# Fitting a nanobody to ribosomal protein eL33

A glycine, the one residue with no side chain, sits amid valines and arginines on our target, large ribosomal subunit protein eL33 from TACK group archaea. Our binder is a nanobody of 122 residues.

Target sequence: MSSVGHVAYVVSYRRGSNSQNERYVLLEIEGVRSDSEAARFVGRKVLWKSPNGKLSVRGVIVRVHGCRGRVVARFRKPLPGQAVGTQVTIL

Starting binder: EVQLLESGGGEVQPGGSLRLSCAASGSTADIYIMSWYRQAPGKQREWVSTIISGSITYYAESVKGRFTISRDNAKNTLYLQMSSLRAEDTAVYYCARYDIDFDSDNFATDYWGQGTLVTVKP

Predicted starting complex, target first:
């Protein structure tokens, strides 16, 4: 049985015409399937590392998104455009 | 430094109501998240409810429909209105605050109160 709550995956970026909104990233937390399960992660720090290990970006989970266990994290810097599907560590 | 002070705990009959308060000091944070947790004797601390920016609220399934979290921004005070109380709600209730400041080297800091006891008697 896998551990819940330590790994998430980038699903998408929050899009608007404002580039400042590109720091907000939709995450799917492994093993989390409902808004009630997701809500306890609000406030937790997150870490994204690039596949080559040269770039690290820190962020924080700031709210729940929808009813299927996804969350929005705000990162200190925008993630690269190739980050979708990559892993984020919940610290 | 942020300090959190809970009050409003006590003894109540099943089906009764209590209102918990958590007074907080000021903050310079960009994002302001406050939560209630509880810990019954011999159990792990469990999440109860969270409020973000004074208006967006979340609840654990065990309390949904019975508890209401709210915040008075002018008084910098967090509340938990508890109704239809049950024996399983007996616990020490903790207020928590998460300050997120992306301009700071320590961009996320959490603060905890000392707790207030709620006892639901048979």
């Amino acid at each position: 049985m896998s551990s819940v709550g330590h790994v998430a995956y980038v699903v998408s970026y929050r899009r608007g015409s404002n580039s400042q909104n590109e720091r907000y990233v939709l995450l799917e937390i492994e093993g989390v399937r409902s808004d009630s399960e997701a809500a306890r992660f609000v406030g937790r720090k997150v870490l994204w590392k690039s596949p080559n290990g040269k770039l690290s970006v820190r962020g924080v989970i700031v709210r729940v998104h929808g009813c299927r266990g996804r969350v929005v994290a705000r990162f200190r810097k925008p993630l690269p455009g190739q980050a979708v599907g990559t892993q984020v560590t919940i610290l | 430094e942020v300090q959190l002070l809970e009050s409003g705990g006590g003894e109540v009959q099943p089906g009764g109501s209590l209102r918990l308060s958590c007074a907080a000091s000021g903050s310079t944070a960009d994002i302001y998240i406050m939560s209630w947790y509880r810990q019954a004797p011999g159990k792990q601390r469990e999440w109860v409810s969270t409020i973000i920016s004074g208006s967006i609220t979340y609840y654990a399934e065990s309390v949904k429909g019975r508890f209401t979290i709210s915040r008075d921004n002018a008084k910098n005070t967090l509340y938990l209105q508890m109704s239809s109380l049950r024996a399983e709600d007996t616990a020490v209730y903790y207020c928590a605050r998460y300050d997120i400041d992306f301009d700071s080297d320590n961009f996320a800091t959490d603060y905890w109160g000392q707790g207030t006891l709620v006892t639901v008697k048979p």

All structures and binding outcomes here are computational estimates, and none has been measured. Numbering runs sequentially along each chain, without an antibody scheme.

## Glycine in place of Ser55, aspartate in place of Phe102

Problem: In the binder's recognition loops, Ser55 (CDR2) has no steady contact, while Phe102 (CDR3) rests on target Val60 and Arg74. Is it true that these mutations leave binding unaffected?

Solution: No, predicted binding rises, and both are kept. Asp102 forms salt bridges with target Arg23 and Arg74. Charge pairing is the likely reason, though the two contributions are not separated here.

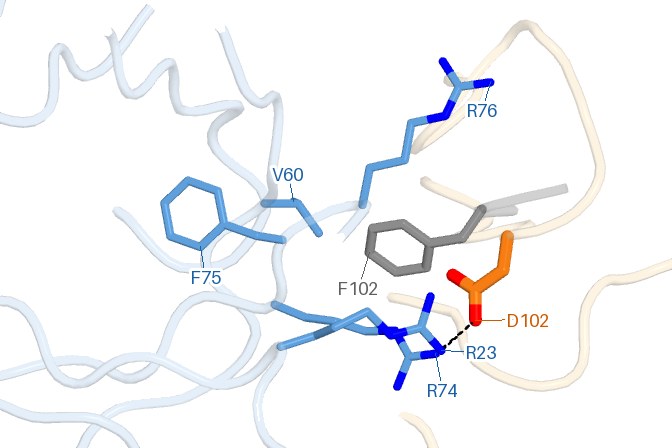
Aspartate (orange) in place of Phe102 (gray), with target Arg23, Val60, Arg74, Phe75 and Arg76 (blue). Here and below, any dashes link polar atoms that lie close in one sampled model; a bond that most other predictions lack is treated as absent in the text.

## Threonine in place of Tyr58, serine in place of Asp110

Problem: Tyr58 in CDR2 touches target Ala39, Val42 and Val64, hydrogen-bonding to the Val64 backbone. Asp110 in CDR3 forms a salt bridge with target Lys45. How do you evaluate the effect on affinity?

Solution: Predicted affinity falls below that of the best design so far. The binder shifts, Thr58 meets target Arg63, and the salt bridge disappears. Either mutation could be responsible.

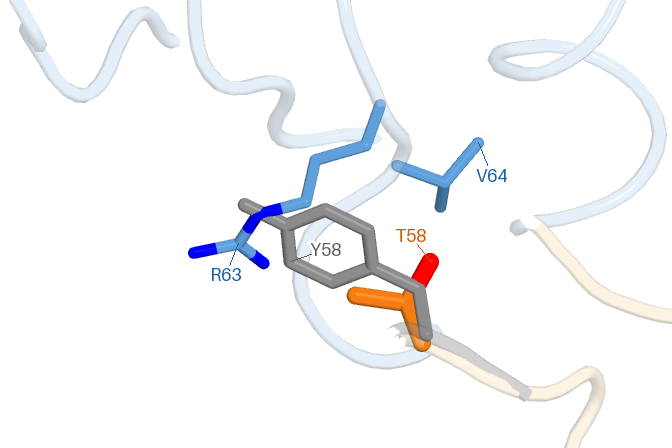
Threonine in place of Tyr58, with target Arg63 and Val64, the old binder overlaid on the new pose.

## Isoleucine in place of Tyr58

Problem: Can you help me understand how recognition responds when isoleucine replaces the ring lying against target Ala39, Val42 and Val64?

Solution: Predicted recognition suffers badly, and no reliable pose emerges. A short, branched side chain probably cannot span this patch.

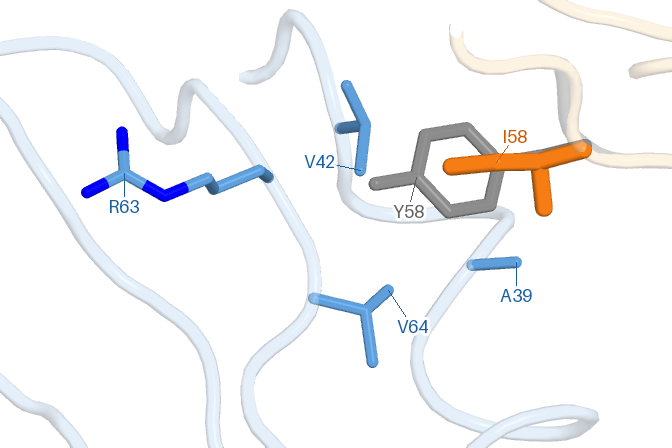
Isoleucine in place of Tyr58, overlaid on the earlier pose, with target Ala39, Val42, Arg63 and Val64.

## Tryptophan in place of Thr50

Problem: Thr50 in CDR2 touches target Val42. Does tryptophan cost us anything?

Solution: Yes, some predicted binding is lost. Trp50 touches target Val42 and Ala39 and hydrogen-bonds to the Ala39 backbone, but binder Tyr58 loses its Val42 contact and its bond to Val64. The bulky ring seems to displace its neighbour.

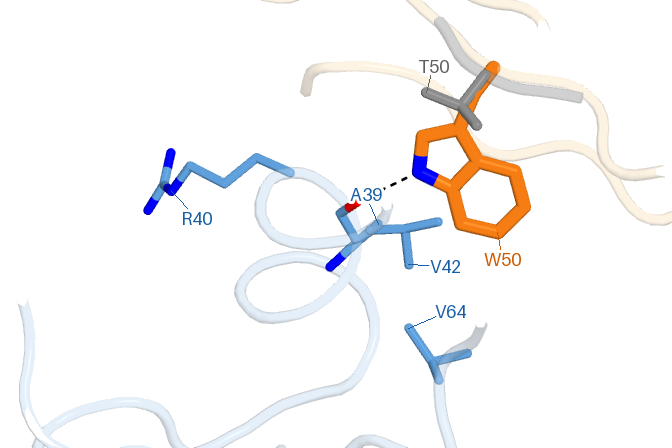
Tryptophan in place of Thr50, with target Ala39, Arg40, Val42 and Val64.

## Tyrosine in place of Ile52

Problem: Ile52 in CDR2 only grazes target Val42, Val62 and Arg63. Does tyrosine improve binding, or is it a liability?

Solution: It is a severe predicted liability, leaving no convincing complex. There may be too little room for a ring.

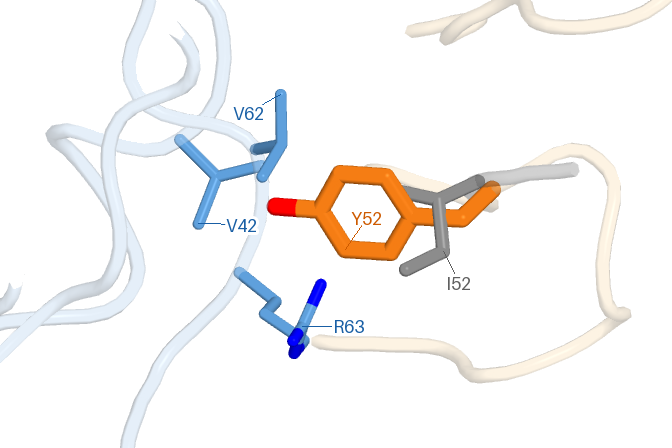
Tyrosine in place of Ile52, overlaid on the earlier pose, with target Val42, Val62 and Arg63.

## Tryptophan in place of Tyr58

Problem: Tyr58 covers target Ala39, Val42 and Val64. Is it true that tryptophan leaves binding unaffected?

Solution: Yes, predicted binding is essentially unaffected, and tyrosine stays. Trp58 touches target Ala39, Arg63 and Val64, its broader ring perhaps compensating for the lost hydrogen bond.

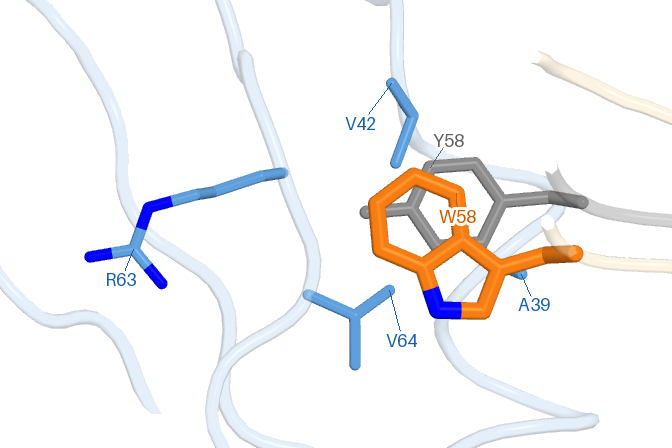
Tryptophan in place of Tyr58, with target Ala39, Val42, Arg63 and Val64.

## Aspartate in place of Ser53

Problem: Ser53 in CDR2 makes no lasting target contact. What is your evaluation of this mutant's affinity?

Solution: Predicted affinity increases, making this the best design so far. Asp53 has no steady partner either, though binder Ile52 settles against target Arg63. Distant attraction to the arginines may help, but direct contacts do not explain the gain.

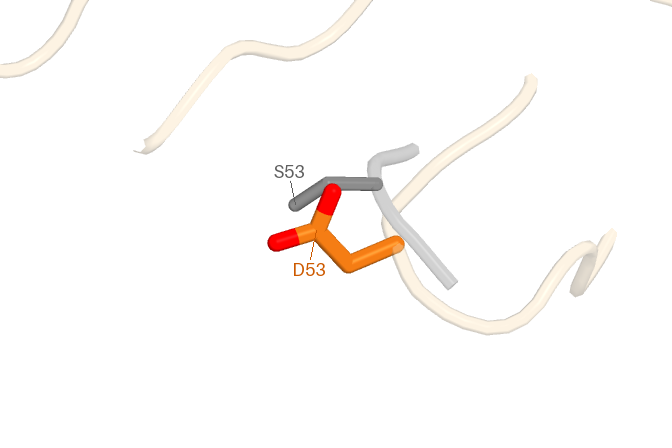
Aspartate in place of Ser53, with no target residue near enough to draw.

## Leucine in place of Asp102

Problem: Asp102 pairs with target Arg23 and Arg74. What, I wonder, does leucine do to recognition?

Solution: Modelled recognition suffers. Leu102 touches target Arg74 and hydrogen-bonds to it through its own backbone, but both salt bridges vanish, suggesting that charge matters here.

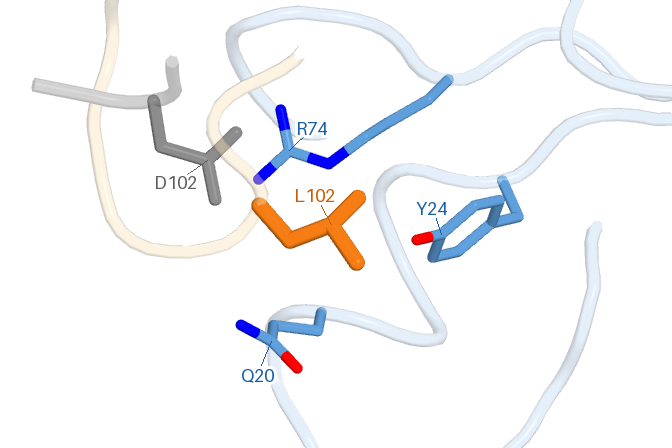
Leucine in place of Asp102, with target Gln20, Tyr24 and Arg74, the old binder overlaid on the new pose.

## Valine in place of Tyr58

Problem: Tyr58 reaches across target Ala39 and Val42 to Val64. Does valine cost us any binding?

Solution: Yes, the predicted loss is large, and the mutant cannot be placed reliably. Like isoleucine, valine is hydrophobic but probably too short.

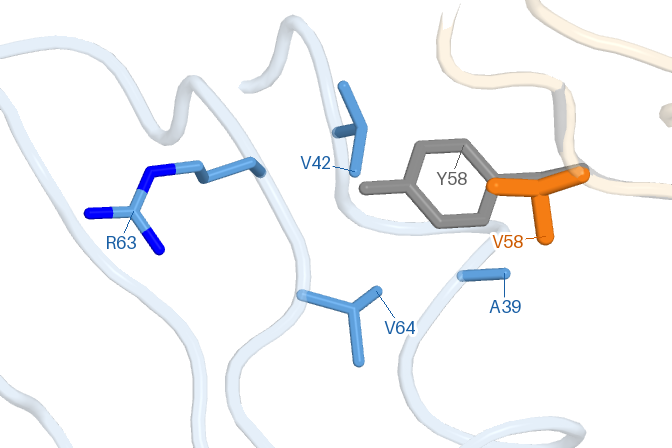
Valine in place of Tyr58, overlaid on the earlier pose, with target Ala39, Val42, Arg63 and Val64.

## Phenylalanine in place of Tyr58

Problem: Tyr58 both touches target Val64 and bonds to its backbone. Does removing just the hydroxyl improve binding, or is it a liability?

Solution: It is a major predicted liability, with no trustworthy pose. A ring this size apparently needs the hydrogen bond, whereas the larger tryptophan manages without.

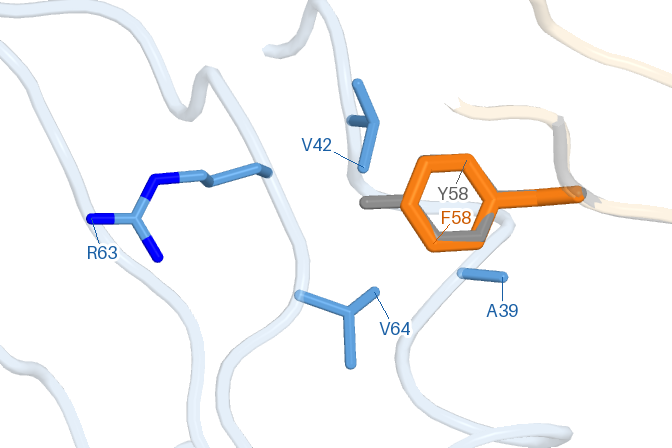
Phenylalanine in place of Tyr58, overlaid on the earlier pose, with target Ala39, Val42, Arg63 and Val64.

## Methionine in place of Ile52

Problem: Ile52 now leans on target Arg63. Is it true that methionine leaves binding unaffected?

Solution: No, predicted binding drops sharply, and the pose becomes uncertain. Together with the tyrosine mutant, this suggests that isoleucine's compact shape matters.

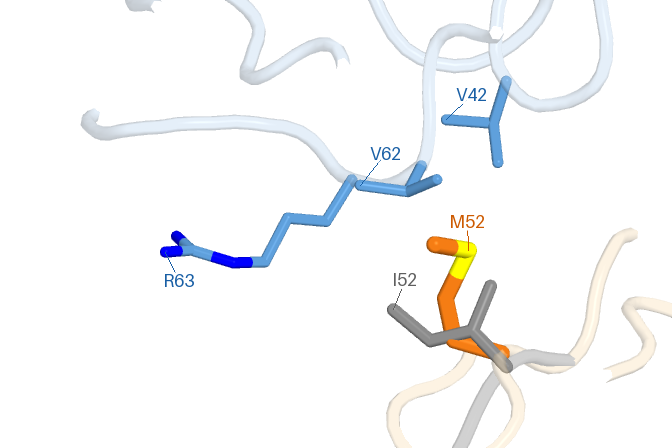
Methionine in place of Ile52, overlaid on the earlier pose, with target Val42, Val62 and Arg63.

## Valine in place of Ile33

Problem: Ile33 in CDR1 sits against target Val42 and Val62. How do you evaluate valine's effect on affinity?

Solution: Computed affinity decreases. Val33 keeps target Val42 but loses Val62, probably because it is one carbon smaller. Binder Ile31 also parts from target Arg74.

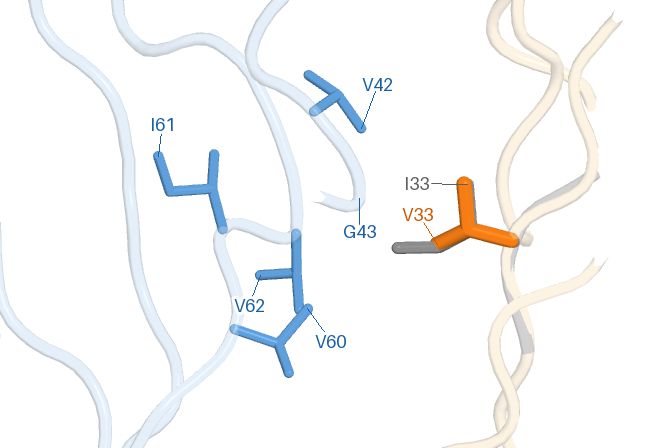
Valine in place of Ile33, with target Val42, Gly43, Val60, Ile61 and Val62.

## Arginine in place of Ile52, leucine in place of Phe107

Problem: Ile52 touches target Arg63, while Phe107 in CDR3 covers target Arg58, Gly59, Val60, Phe75 and Arg76. Can you help me work out the effect on recognition?

Solution: Predicted recognition suffers greatly, with no dependable pose. Repulsion from target Arg63, loss of the flat ring, or both could explain it.

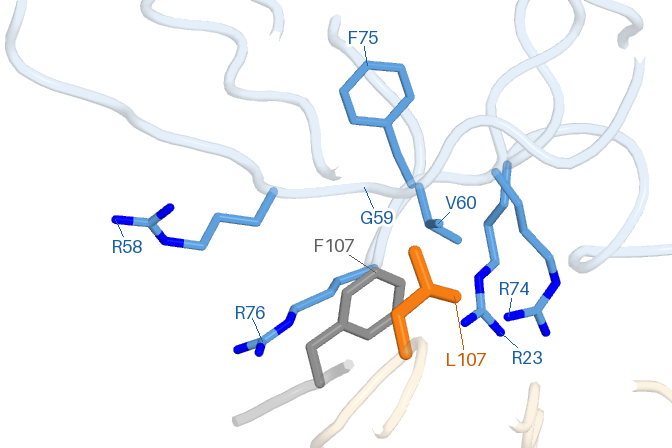
Leucine in place of Phe107, with target Arg23, Arg58, Gly59, Val60, Arg74, Phe75 and Arg76.

## Asparagine in place of Ile100, lysine in place of Asp105

Problem: In CDR3, Ile100 rests on target Val60, and Asp105 brushes target Arg76. Do these mutations cost us anything?

Solution: Yes, predicted binding weakens. Asn100 trades the Val60 contact for a backbone hydrogen bond to target Arg74, and Lys105 puts positive charge near Arg76. Either change might hurt.

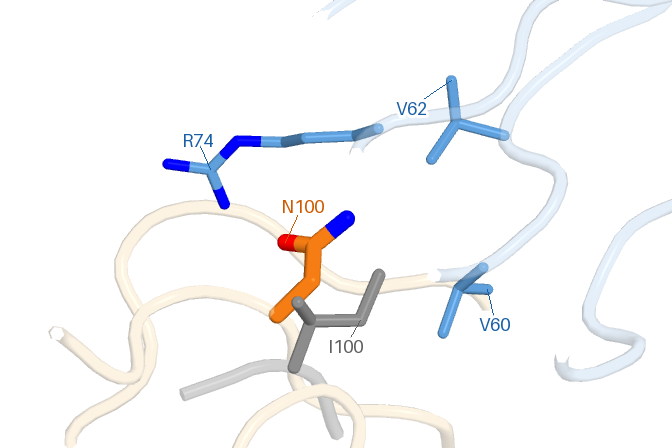
Asparagine in place of Ile100, with target Val60, Val62 and Arg74.

## Threonine in place of Tyr58, isoleucine in place of Phe107

Problem: These rings cover the patches around target Val64 and Gly59, respectively. Is replacing both an improvement or a liability?

Solution: It is a serious predicted liability, and no credible complex forms. Smaller side chains probably cover too little, though we cannot apportion the loss.

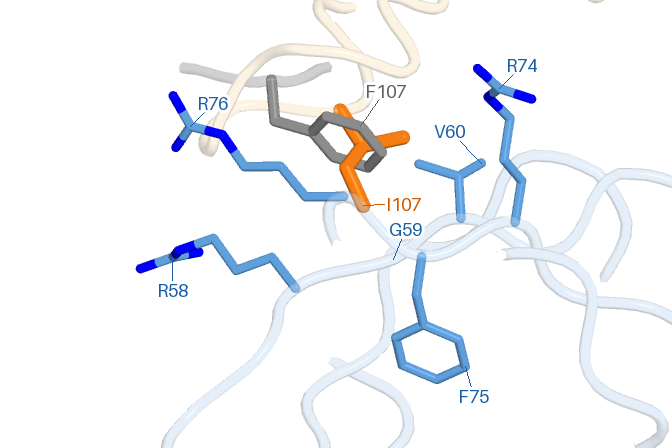
Isoleucine in place of Phe107, overlaid on the earlier pose, with target Arg58, Gly59, Val60, Arg74, Phe75 and Arg76.

## Phenylalanine in place of Tyr98

Problem: Tyr98 in CDR3 lies over target Gly43. Is it true that removing its hydroxyl leaves binding unaffected?

Solution: No, predicted binding rises, and the mutation is kept. Phe98 still covers Gly43, and binder Ala108 gains packing against target Lys45. Glycine leaves backbone accessible to a ring, and the hydroxyl may have lacked a partner there.

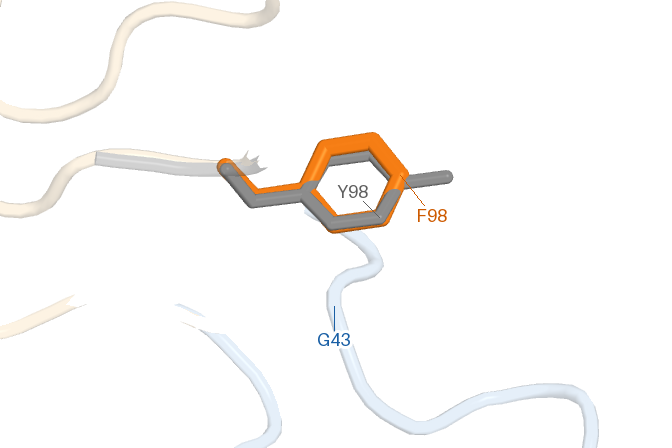
Phenylalanine in place of Tyr98, with target Gly43.

## Phenylalanine in place of Asp102, aspartate in place of Ser104

Problem: Asp102 pairs with target Arg23 and Arg74, and the backbones of both CDR3 residues bond to target Arg76. How do you evaluate this mutant's affinity?

Solution: Predicted affinity decreases steeply. Phe102 touches target Arg74 and Phe75 without salt bridges, and Asp104 only skims Arg76. A nearby acid apparently cannot stand in for Asp102, though either mutation may contribute.

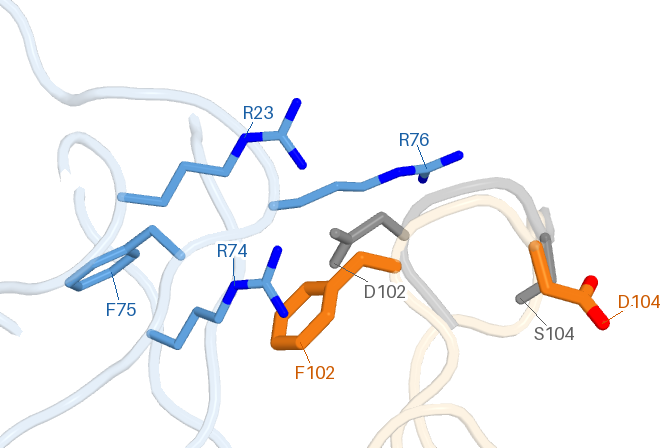
Phenylalanine in place of Asp102 and aspartate in place of Ser104, with target Arg23, Arg74, Phe75 and Arg76.

## What this target wants

The best design overall carries Asp53, Gly55, Phe98 and Asp102. Its interface is confidently modelled, and its predicted binding far exceeds the starting binder's.

Final binder: EVQLLESGGGEVQPGGSLRLSCAASGSTADIYIMSWYRQAPGKQREWVSTIIDGGITYYAESVKGRFTISRDNAKNTLYLQMSSLRAEDTAVYYCARFDIDDDSDNFATDYWGQGTLVTVKP

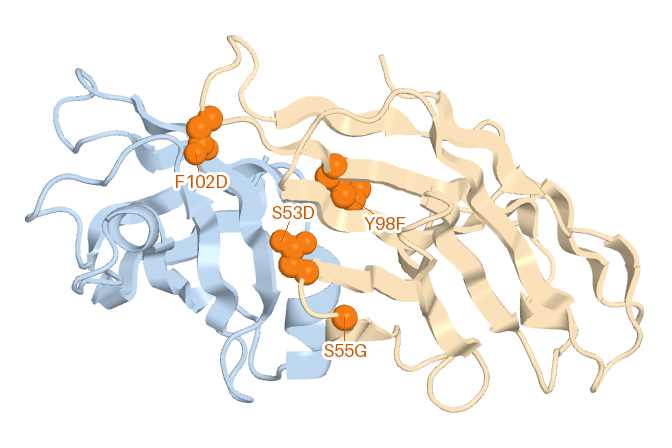
The final complex, with the target pale blue, the binder pale orange and changed side chains as orange spheres.

The predictions favor an acid at binder position 102, facing target Arg23 and Arg74, and, for less clear reasons, another at 53. They favor phenylalanine at 98 over target Gly43, and tyrosine or tryptophan at 58 against target Val64. Isoleucine suits 33, spanning target Val42 and Val62, and 52, beside target Arg63. Binder Ile100, Phe107 and Asp110 also look worth keeping, although each changes only in double mutants.

The predictions disfavor phenylalanine or short side chains at 58, tryptophan at 50, longer side chains at 52, a shorter one at 33, and hydrophobic replacements for the acid at 102.